# Designing a minibinder against a SnoaL-like domain-containing protein

Target, a SnoaL-like domain-containing protein from Actinomycetes: MTLDDVIAQQEIRNVLLRYFRAMDRVDNEIGYSIFHDDGVGDYGPGIFSGPGRELIEWLNVYNRTLIASHHQMSNSMIEVNGDRAASETYVNATLIRQEAGDYIVRIVYGRYIDKLSKRDRRWAIDSRFYRRDFFYEQKVADITIGESSPRTAGDPSYAVFAELRS

Starting binder: NDEDRERFRRRLEELMEELEKADDEDEIAALMQKIKALARQMMRNKDSVDDELLEMLSRLIFKLAMKMPDDDFDDELAELFDEIRFNIPV

This is the structural model for those sequences.
């Protein structure tokens, strides 16, 4: 493993993390950045197959109906060969919705199987397969939703990153 | 069965065409109700619903949501997703 491979692995890890931020902030612009323009996603039979840009938009139609969500990246194997890479990434996602006044929490365990490439100094996804391994739901009595967690441009994370980049 | 599957396909195609031409709020609201009714029929006849039909339904719901720009309809979308037990990936 070369130093360039180590740098590439960290850059790819940040691409994967931006996907989760895009889902949890319901932010399509962040999500567009993780795919190459011709990148595609296949999220399973009867679900979605098509351009990565449309996949992000499609997912966020659902995500914006949630009270809150939290996508946790877990085990991730990343292999780099020059300007090409492959990864398998596990996710544990918590999705909170309200149904007839009750809070329903869905816990999803899934995996992303990605092919990536570096083009014009940028790593991004060429193709993504998603496979859900299992999930379950729980009815919970109460959930405290923090007012400091807006899914809008007013979330403090935007200002912090913008200040750094300026 | 094949007859029900083909009927669902035609209905989904018809609704997609109507949705693409819909311009005003009343037309879109009426389409929301038609799409909910079709989704209920499909869920009652799951044996006649294959993966292709589920993808068509998902795209139809997506197109509908994009024509409702205000988040005020999110409760109806949430009900629709719950009703069809939408198995959306993360």
């Amino acid at each position: 493993m070369t130093l360039d491979d180590v740098i590439a692995q960290q850059e790819i890890r940040n691409v994967l993390l931006r996907y989760f931020r895009a889902m949890d902030r319901v932010d399509n612009e962040i999500g567009y950045s993780i795919f190459h323009d011709d990148g595609v996603g296949d999220y399973g039979p009867g679900i979605f197959s098509g351009p990565g840009r449309e996949l992000i938009e499609w997912l966020n139609v659902y995500n914006r109906t949630l009270i809150a969500s939290h996508h946790q990246m877990s085990n991730s194997m990343i292999e780099v060969n020059g300007d090409r890479a492959a990864s398998e990434t596990y996710v544990n996602a918590t999705l909170i919705r309200q149904e007839a006044g009750d809070y329903i929490v869905r816990i999803v365990y899934g995996r992303y199987i990605d092919k990536l490439s570096k083009r014009d100094r940028r790593w991004a996804i060429d193709s993504r397969f998603y496979r859900r391994d299992f999930f379950y739901e729980q009815k919970v009595a109460d959930i405290t939703i923090g007012e400091s967690s807006p899914r809008t441009a007013g979330d403090p994370s935007y200002a912090v990153f913008a200040e750094l980049r300026s | 069965n094949d007859e029900d599957r083909e009927r669902f396909r035609r209905r989904l195609e018809e609704l997609m065409e109507e949705l693409e031409k819909a311009d005003d709020e009343d037309e879109i609201a009426a389409l929301m109700q038609k799409i909910k009714a079709l989704a209920r029929q499909m869920m009652r006849n799951k044996d006649s619903v294959d993966d292709e039909l589920l993808e068509m339904l998902s795209r139809l719901i997506f197109k509908l949501a994009m024509k409702m720009p205000d988040d005020d309809f999110d409760d109806e979308l949430a009900e629709l997703f719950d009703e069809i037990r939408f198995n959306i990936p993360v």

Every structure and binding effect described here was predicted by computation, not measured.

## Round 1: serine in place of Asp74, valine in place of Ile88

The binder's Asp74 formed a salt bridge with target Arg64, and Ile88 lay against target Trp58 and Tyr62. Computed binding hardly moved, so the starting design remained the running best. Ser74 only grazed the target, while Val88 met target Tyr62 and Arg106. A new contact between binder Phe86 and target Tyr62 may have offset the losses.

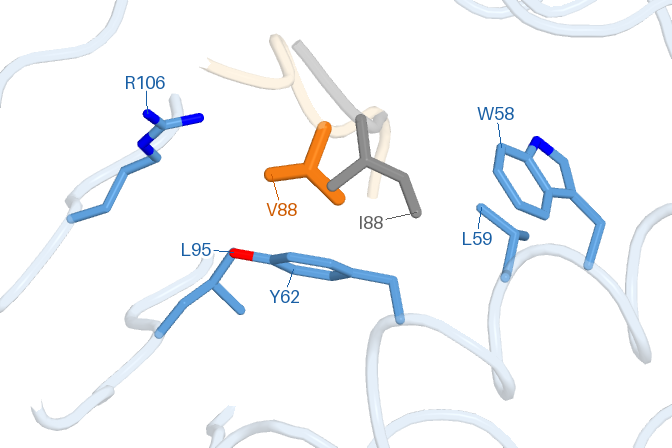
Valine (orange) in place of Ile88 (gray), with target residues including Trp58, Tyr62 and Arg106 in blue. These views use one predicted model apiece and draw its polar contacts as dashes; the text counts only contacts that most of the models share.

## Round 2: glutamine in place of Phe81, alanine in place of Val90

Binder Phe81 covered target Val61, Tyr62 and Thr65, while Val90 nestled among target His71, Ala93, Val108 and Tyr130. The calculation strongly disfavored the pair and could not place the binder reliably. Both changes removed hydrophobic surface, a plausible cause.

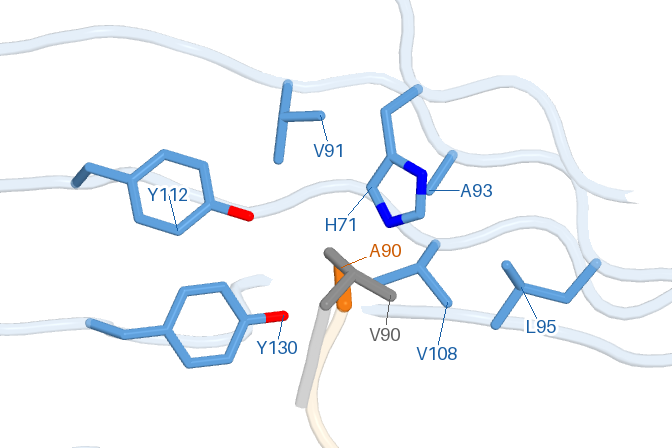
Alanine in place of Val90, near target His71, Val108 and Tyr130.

## Round 3: tyrosine in place of Phe62

Phe62, in the binder's third helix, rested on target Glu57 and Trp58. Tyrosine was predicted to boost binding and entered the running best. It kept both contacts and hydrogen-bonded to Glu57, suggesting that its hydroxyl suited the acidic edge of this aromatic patch.

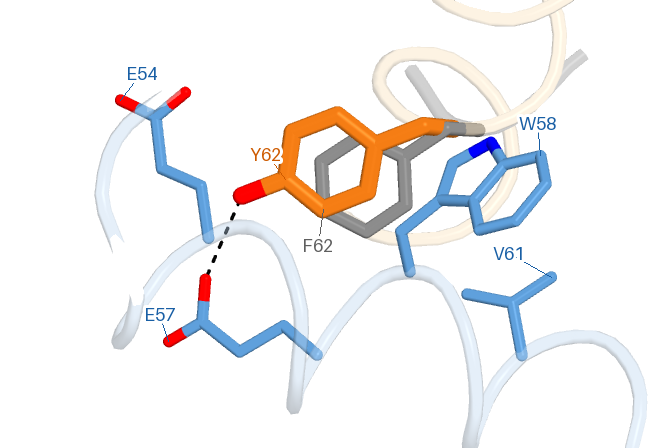
Tyrosine in place of Phe62, beside target Glu57 and Trp58.

## Round 4: serine in place of Asp70, asparagine in place of Phe81

The binder's loop residue Asp70 brushed target Arg64, and Phe81, in its fourth helix, spanned target Val61, Tyr62 and Thr65. The modelled interaction got weaker. Ser70 found no lasting partner and Asn81 reached only target Tyr62, probably being too small and polar to replace the ring.

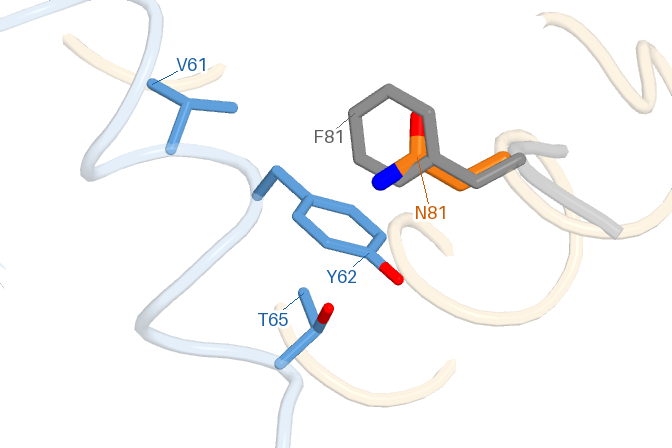
Asparagine in place of Phe81, near target Val61, Tyr62 and Thr65.

## Round 5: methionine in place of Leu77, glutamate in place of Val90

Binder Leu77 skimmed target Val61, Arg64 and Thr65, and Val90 occupied a largely hydrophobic pocket. Computed binding went down. Met77 stayed peripheral, while Glu90 gained a salt bridge to target Arg132 and a hydrogen bond to target Tyr130. These may not have repaid the cost of burying a charge.

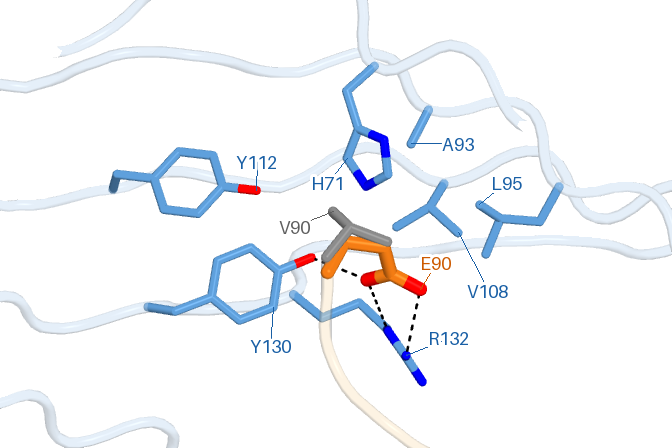
Glutamate in place of Val90, near target Tyr130 and Arg132.

## Round 6: asparagine in place of Ser58, lysine in place of Arg59

Binder Ser58 touched target Trp58, while Arg59 bonded to target Glu54 and the Ser49 backbone. Predicted binding stayed level, and neither change was kept. Asn58 added hydrogen bonds to the target backbone at Gly46 and Ile47, but Lys59 lacked the Glu54 salt bridge, so gains and losses perhaps cancelled.

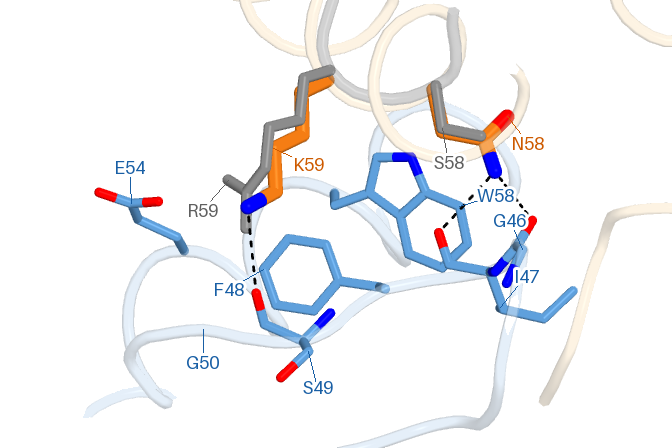
Asparagine and lysine in place of Ser58 and Arg59, near target Gly46, Ser49 and Glu54.

## Round 7: tryptophan in place of Asp51, tyrosine in place of Glu55

The binder's Asp51 and Glu55 met a target loop at Pro45 and Gly46, respectively. This variant was predicted to bind far worse. No dependable arrangement emerged; added bulk or lost negative charge could have been responsible.

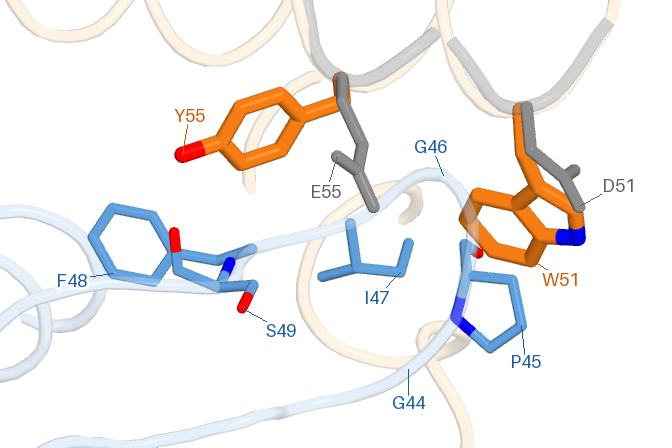
Tryptophan and tyrosine in place of Asp51 and Glu55, overlaid on the earlier pose near target Pro45 and Gly46.

## Round 8: lysine in place of Glu55

Binder Glu55 hydrogen-bonded to the backbone of target Gly46. The charge reversal was predicted to diminish binding. Lysine still touched Gly46 but without that bond, and binder Arg59 lost its bond to target Ser49, suggesting a looser hold on the loop.

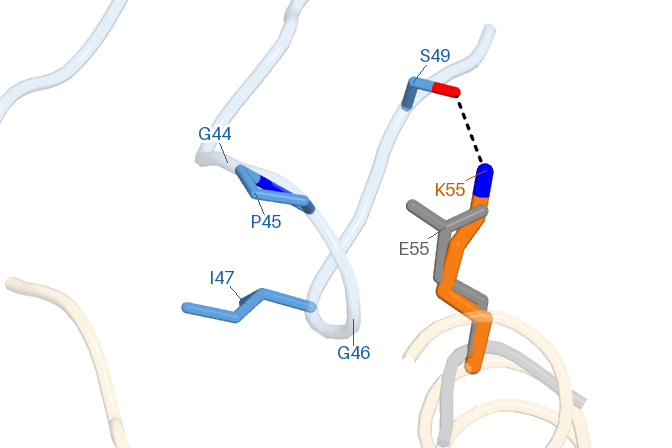
Lysine in place of Glu55, near target Gly46 and Ser49.

## Round 9: arginine in place of Asp51

Binder Asp51 sat against target Pro45. Computed binding fell sharply. Arginine preserved that contact, but binder Arg59 lost its links to target Ser49 and Glu54. The long, positive side chain may have disturbed how the third helix was seated.

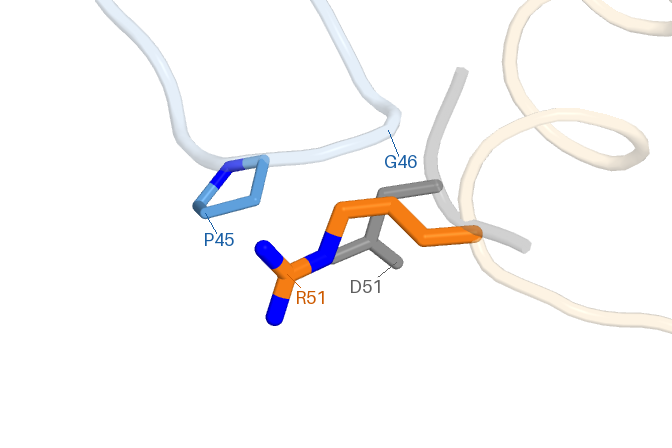
Arginine in place of Asp51, beside target Pro45 and Gly46.

## Round 10: methionine in place of Pro89

Pro89, in the binder's tail, fitted among target Tyr43, Ile47, Trp58 and Tyr130. The calculation disfavored methionine. It merely brushed target Val108, so a long, flexible chain seemed poorly matched to this aromatic hollow.

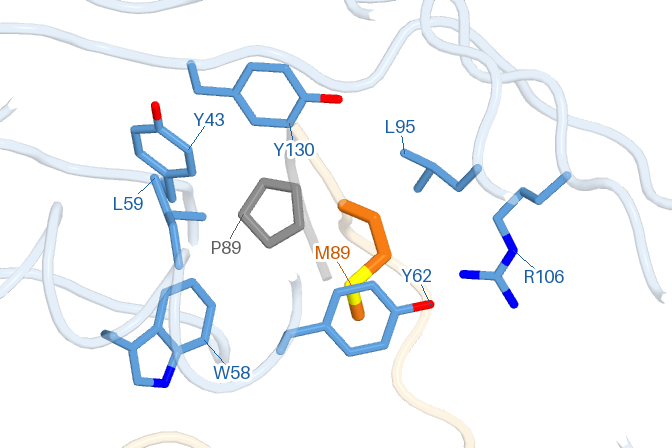
Methionine in place of Pro89, near target Tyr43, Trp58 and Tyr130.

## Round 11: histidine in place of Leu54, valine in place of Pro89

Binder Leu54 leaned on target Gly46, and Pro89 filled the aromatic hollow. The modelled interaction was about as strong as before, leaving the running best unchanged. Val89 made little contact, but His54 hydrogen-bonded to the Gly46 backbone, possibly compensating.

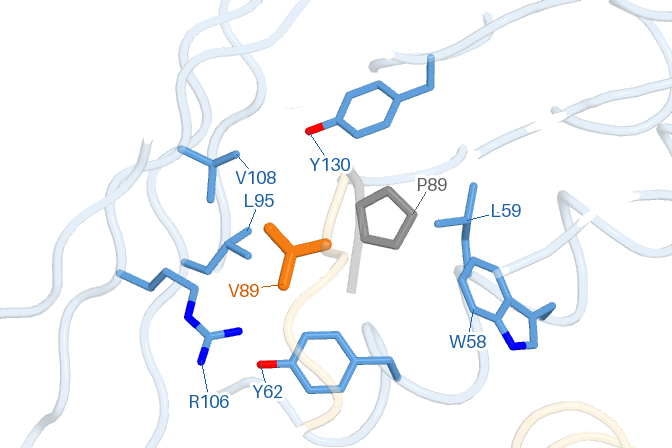
Valine in place of Pro89, near target Trp58, Leu59 and Tyr130.

## Round 12: glutamate in place of Tyr62, serine in place of Ala78

The binder's Tyr62 engaged target Glu57 and Trp58, and its Ala78 touched target Thr65. Predicted binding dropped steeply, with no trustworthy model of the complex. Removing a ring and placing an acid near Glu57 was a likely cause, though serine could have contributed.

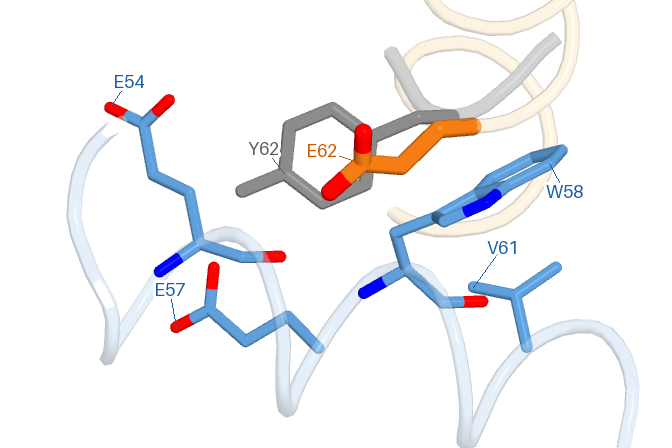
Glutamate in place of binder Tyr62, near target Glu54, Glu57 and Trp58.

## Round 13: tyrosine in place of Leu54, leucine in place of Tyr62

Binder Leu54 contacted target Gly46, and binder Tyr62 hydrogen-bonded to target Glu57. Together the changes were predicted to diminish binding. Tyr54 scarcely reached Gly46, while Leu62 lay against target Glu54, Glu57 and Trp58 without a hydrogen bond, again hinting that the hydroxyl mattered.

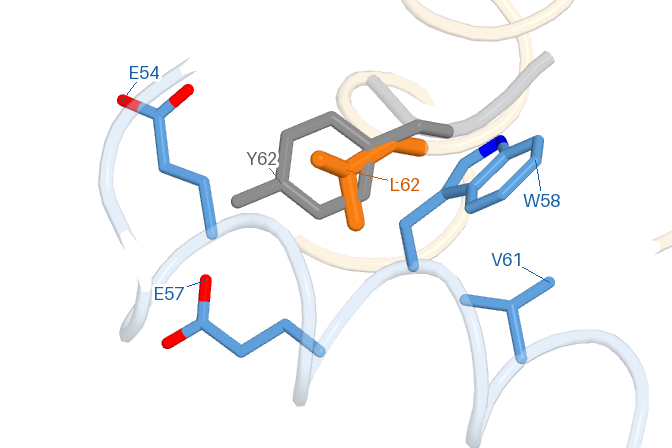
Leucine in place of binder Tyr62, near target Glu54, Glu57 and Trp58.

## Round 14: lysine in place of Glu55, tyrosine in place of Phe81

Binder Glu55 bonded to target Gly46, and Phe81 covered target Val61, Tyr62 and Thr65. Computed binding went up, and both changes joined the running best. The binder shifted, with Tyr81 hydrogen-bonding to target Trp58 and Lys55 to target Ser49. Since lysine alone had been disfavored, tyrosine probably drove the gain, either directly or by giving lysine a better setting.

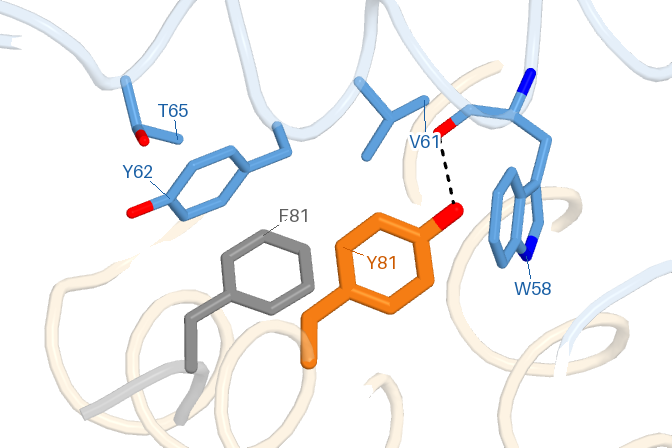
Tyrosine in place of Phe81, near target Trp58, Val61 and Tyr62.

## Round 15: glycine in place of Asp51, tryptophan in place of Tyr81

Binder Asp51 touched target Pro45 and Gly46, and Tyr81 hydrogen-bonded to target Trp58. The modelled interaction became much weaker. Trp81 retained the ring contacts but not the hydrogen bonds, and Gly51 nearly lost touch with the loop. Either loss could have mattered.

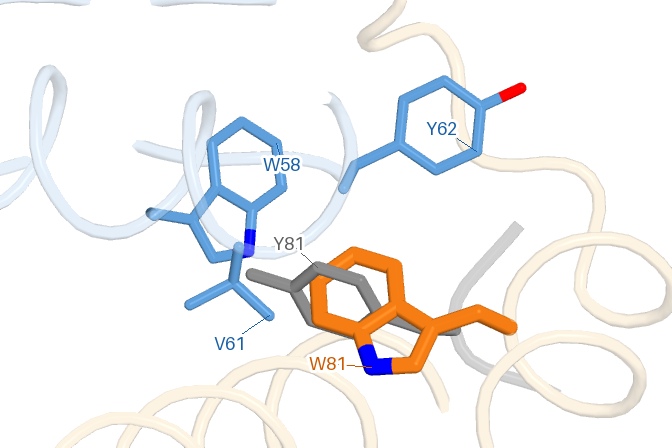
Tryptophan in place of Tyr81, near target Trp58, Val61 and Tyr62.

## Round 16: serine in place of Asp51, tyrosine in place of Ile88

Binder Asp51 adjoined target Pro45 and Gly46, while Ile88 now lay against target Arg106, Val108 and Phe135. The variant was predicted to bind worse. Ser51 only grazed Gly46 and Tyr88 lacked the Val108 contact, suggesting a poorer fit at one or both sites.

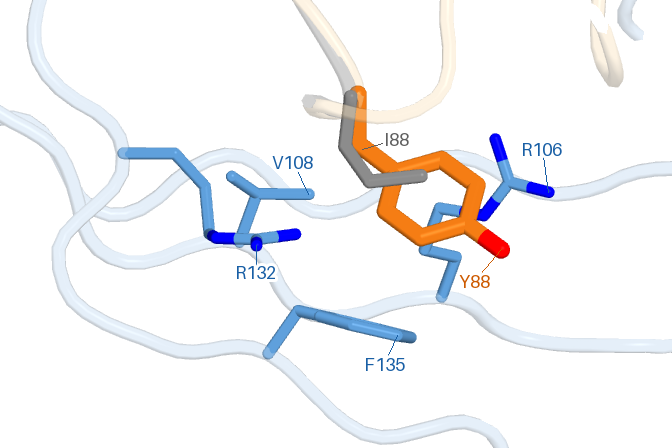
Tyrosine in place of Ile88, near target Arg106, Val108 and Phe135.

## Round 17: tyrosines in place of Ser58 and Arg59

Binder Ser58 hydrogen-bonded to target Trp58, and Arg59 formed a salt bridge with target Glu54. The calculation favored the pair, which was carried forward. Tyr58 spread across target Gly46, Ile47 and Trp58, while Tyr59 rested on Glu54 and hydrogen-bonded to it. The rings probably buried more surface while preserving a polar link.

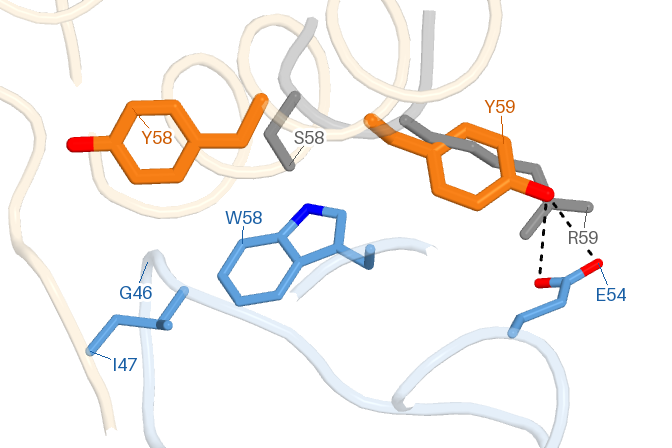
Tyrosines in place of Ser58 and Arg59, near target Gly46, Ile47, Glu54 and Trp58.

## The final design

The best design overall carried Lys55, Tyr58, Tyr59, Tyr62 and Tyr81, and was predicted to bind far better than the start.

Final binder: NDEDRERFRRRLEELMEELEKADDEDEIAALMQKIKALARQMMRNKDSVDDELLKMLYYLIYKLAMKMPDDDFDDELAELYDEIRFNIPV

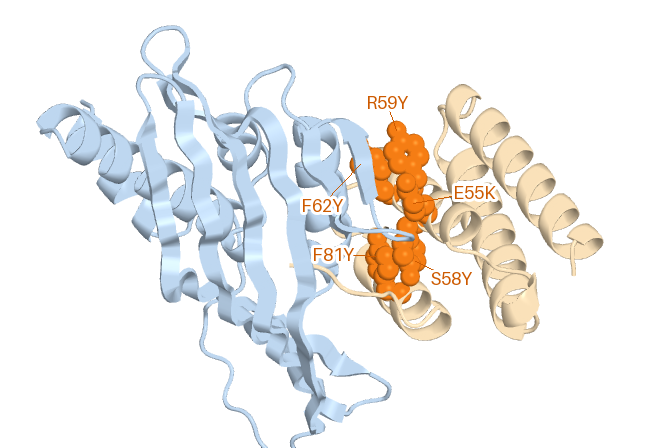
The final complex, with the target pale blue, the binder pale orange and changed side chains as orange spheres.

## What this target wanted from a binder

The predictions favored tyrosines at binder positions 58, 59, 62 and 81, facing the target helix from Glu54 to Thr65. Their rings supplied broad contact, and those at 59 and 62 also hydrogen-bonded to target glutamates. Only the tyrosine at 62 was tested alone, and Tyr81's hydrogen bonds were absent from the final model.

In the binder's tail, the calculation favored keeping compact, nonpolar Pro89 and Val90, with the latter's backbone hydrogen-bonded inside the pocket. Valine was tolerated at 88 or 89 within paired changes. At binder position 51, aspartate was preferred over every alternative tried, although only arginine was tested singly and the direct contacts did not fully explain the preference.

The predictions argued against acids at binder positions 62 and 90, amide side chains at 81, methionine at 89, and lysine at 55 without the accompanying Tyr81. The evidence against the acids and amides came from paired changes and was therefore less certain.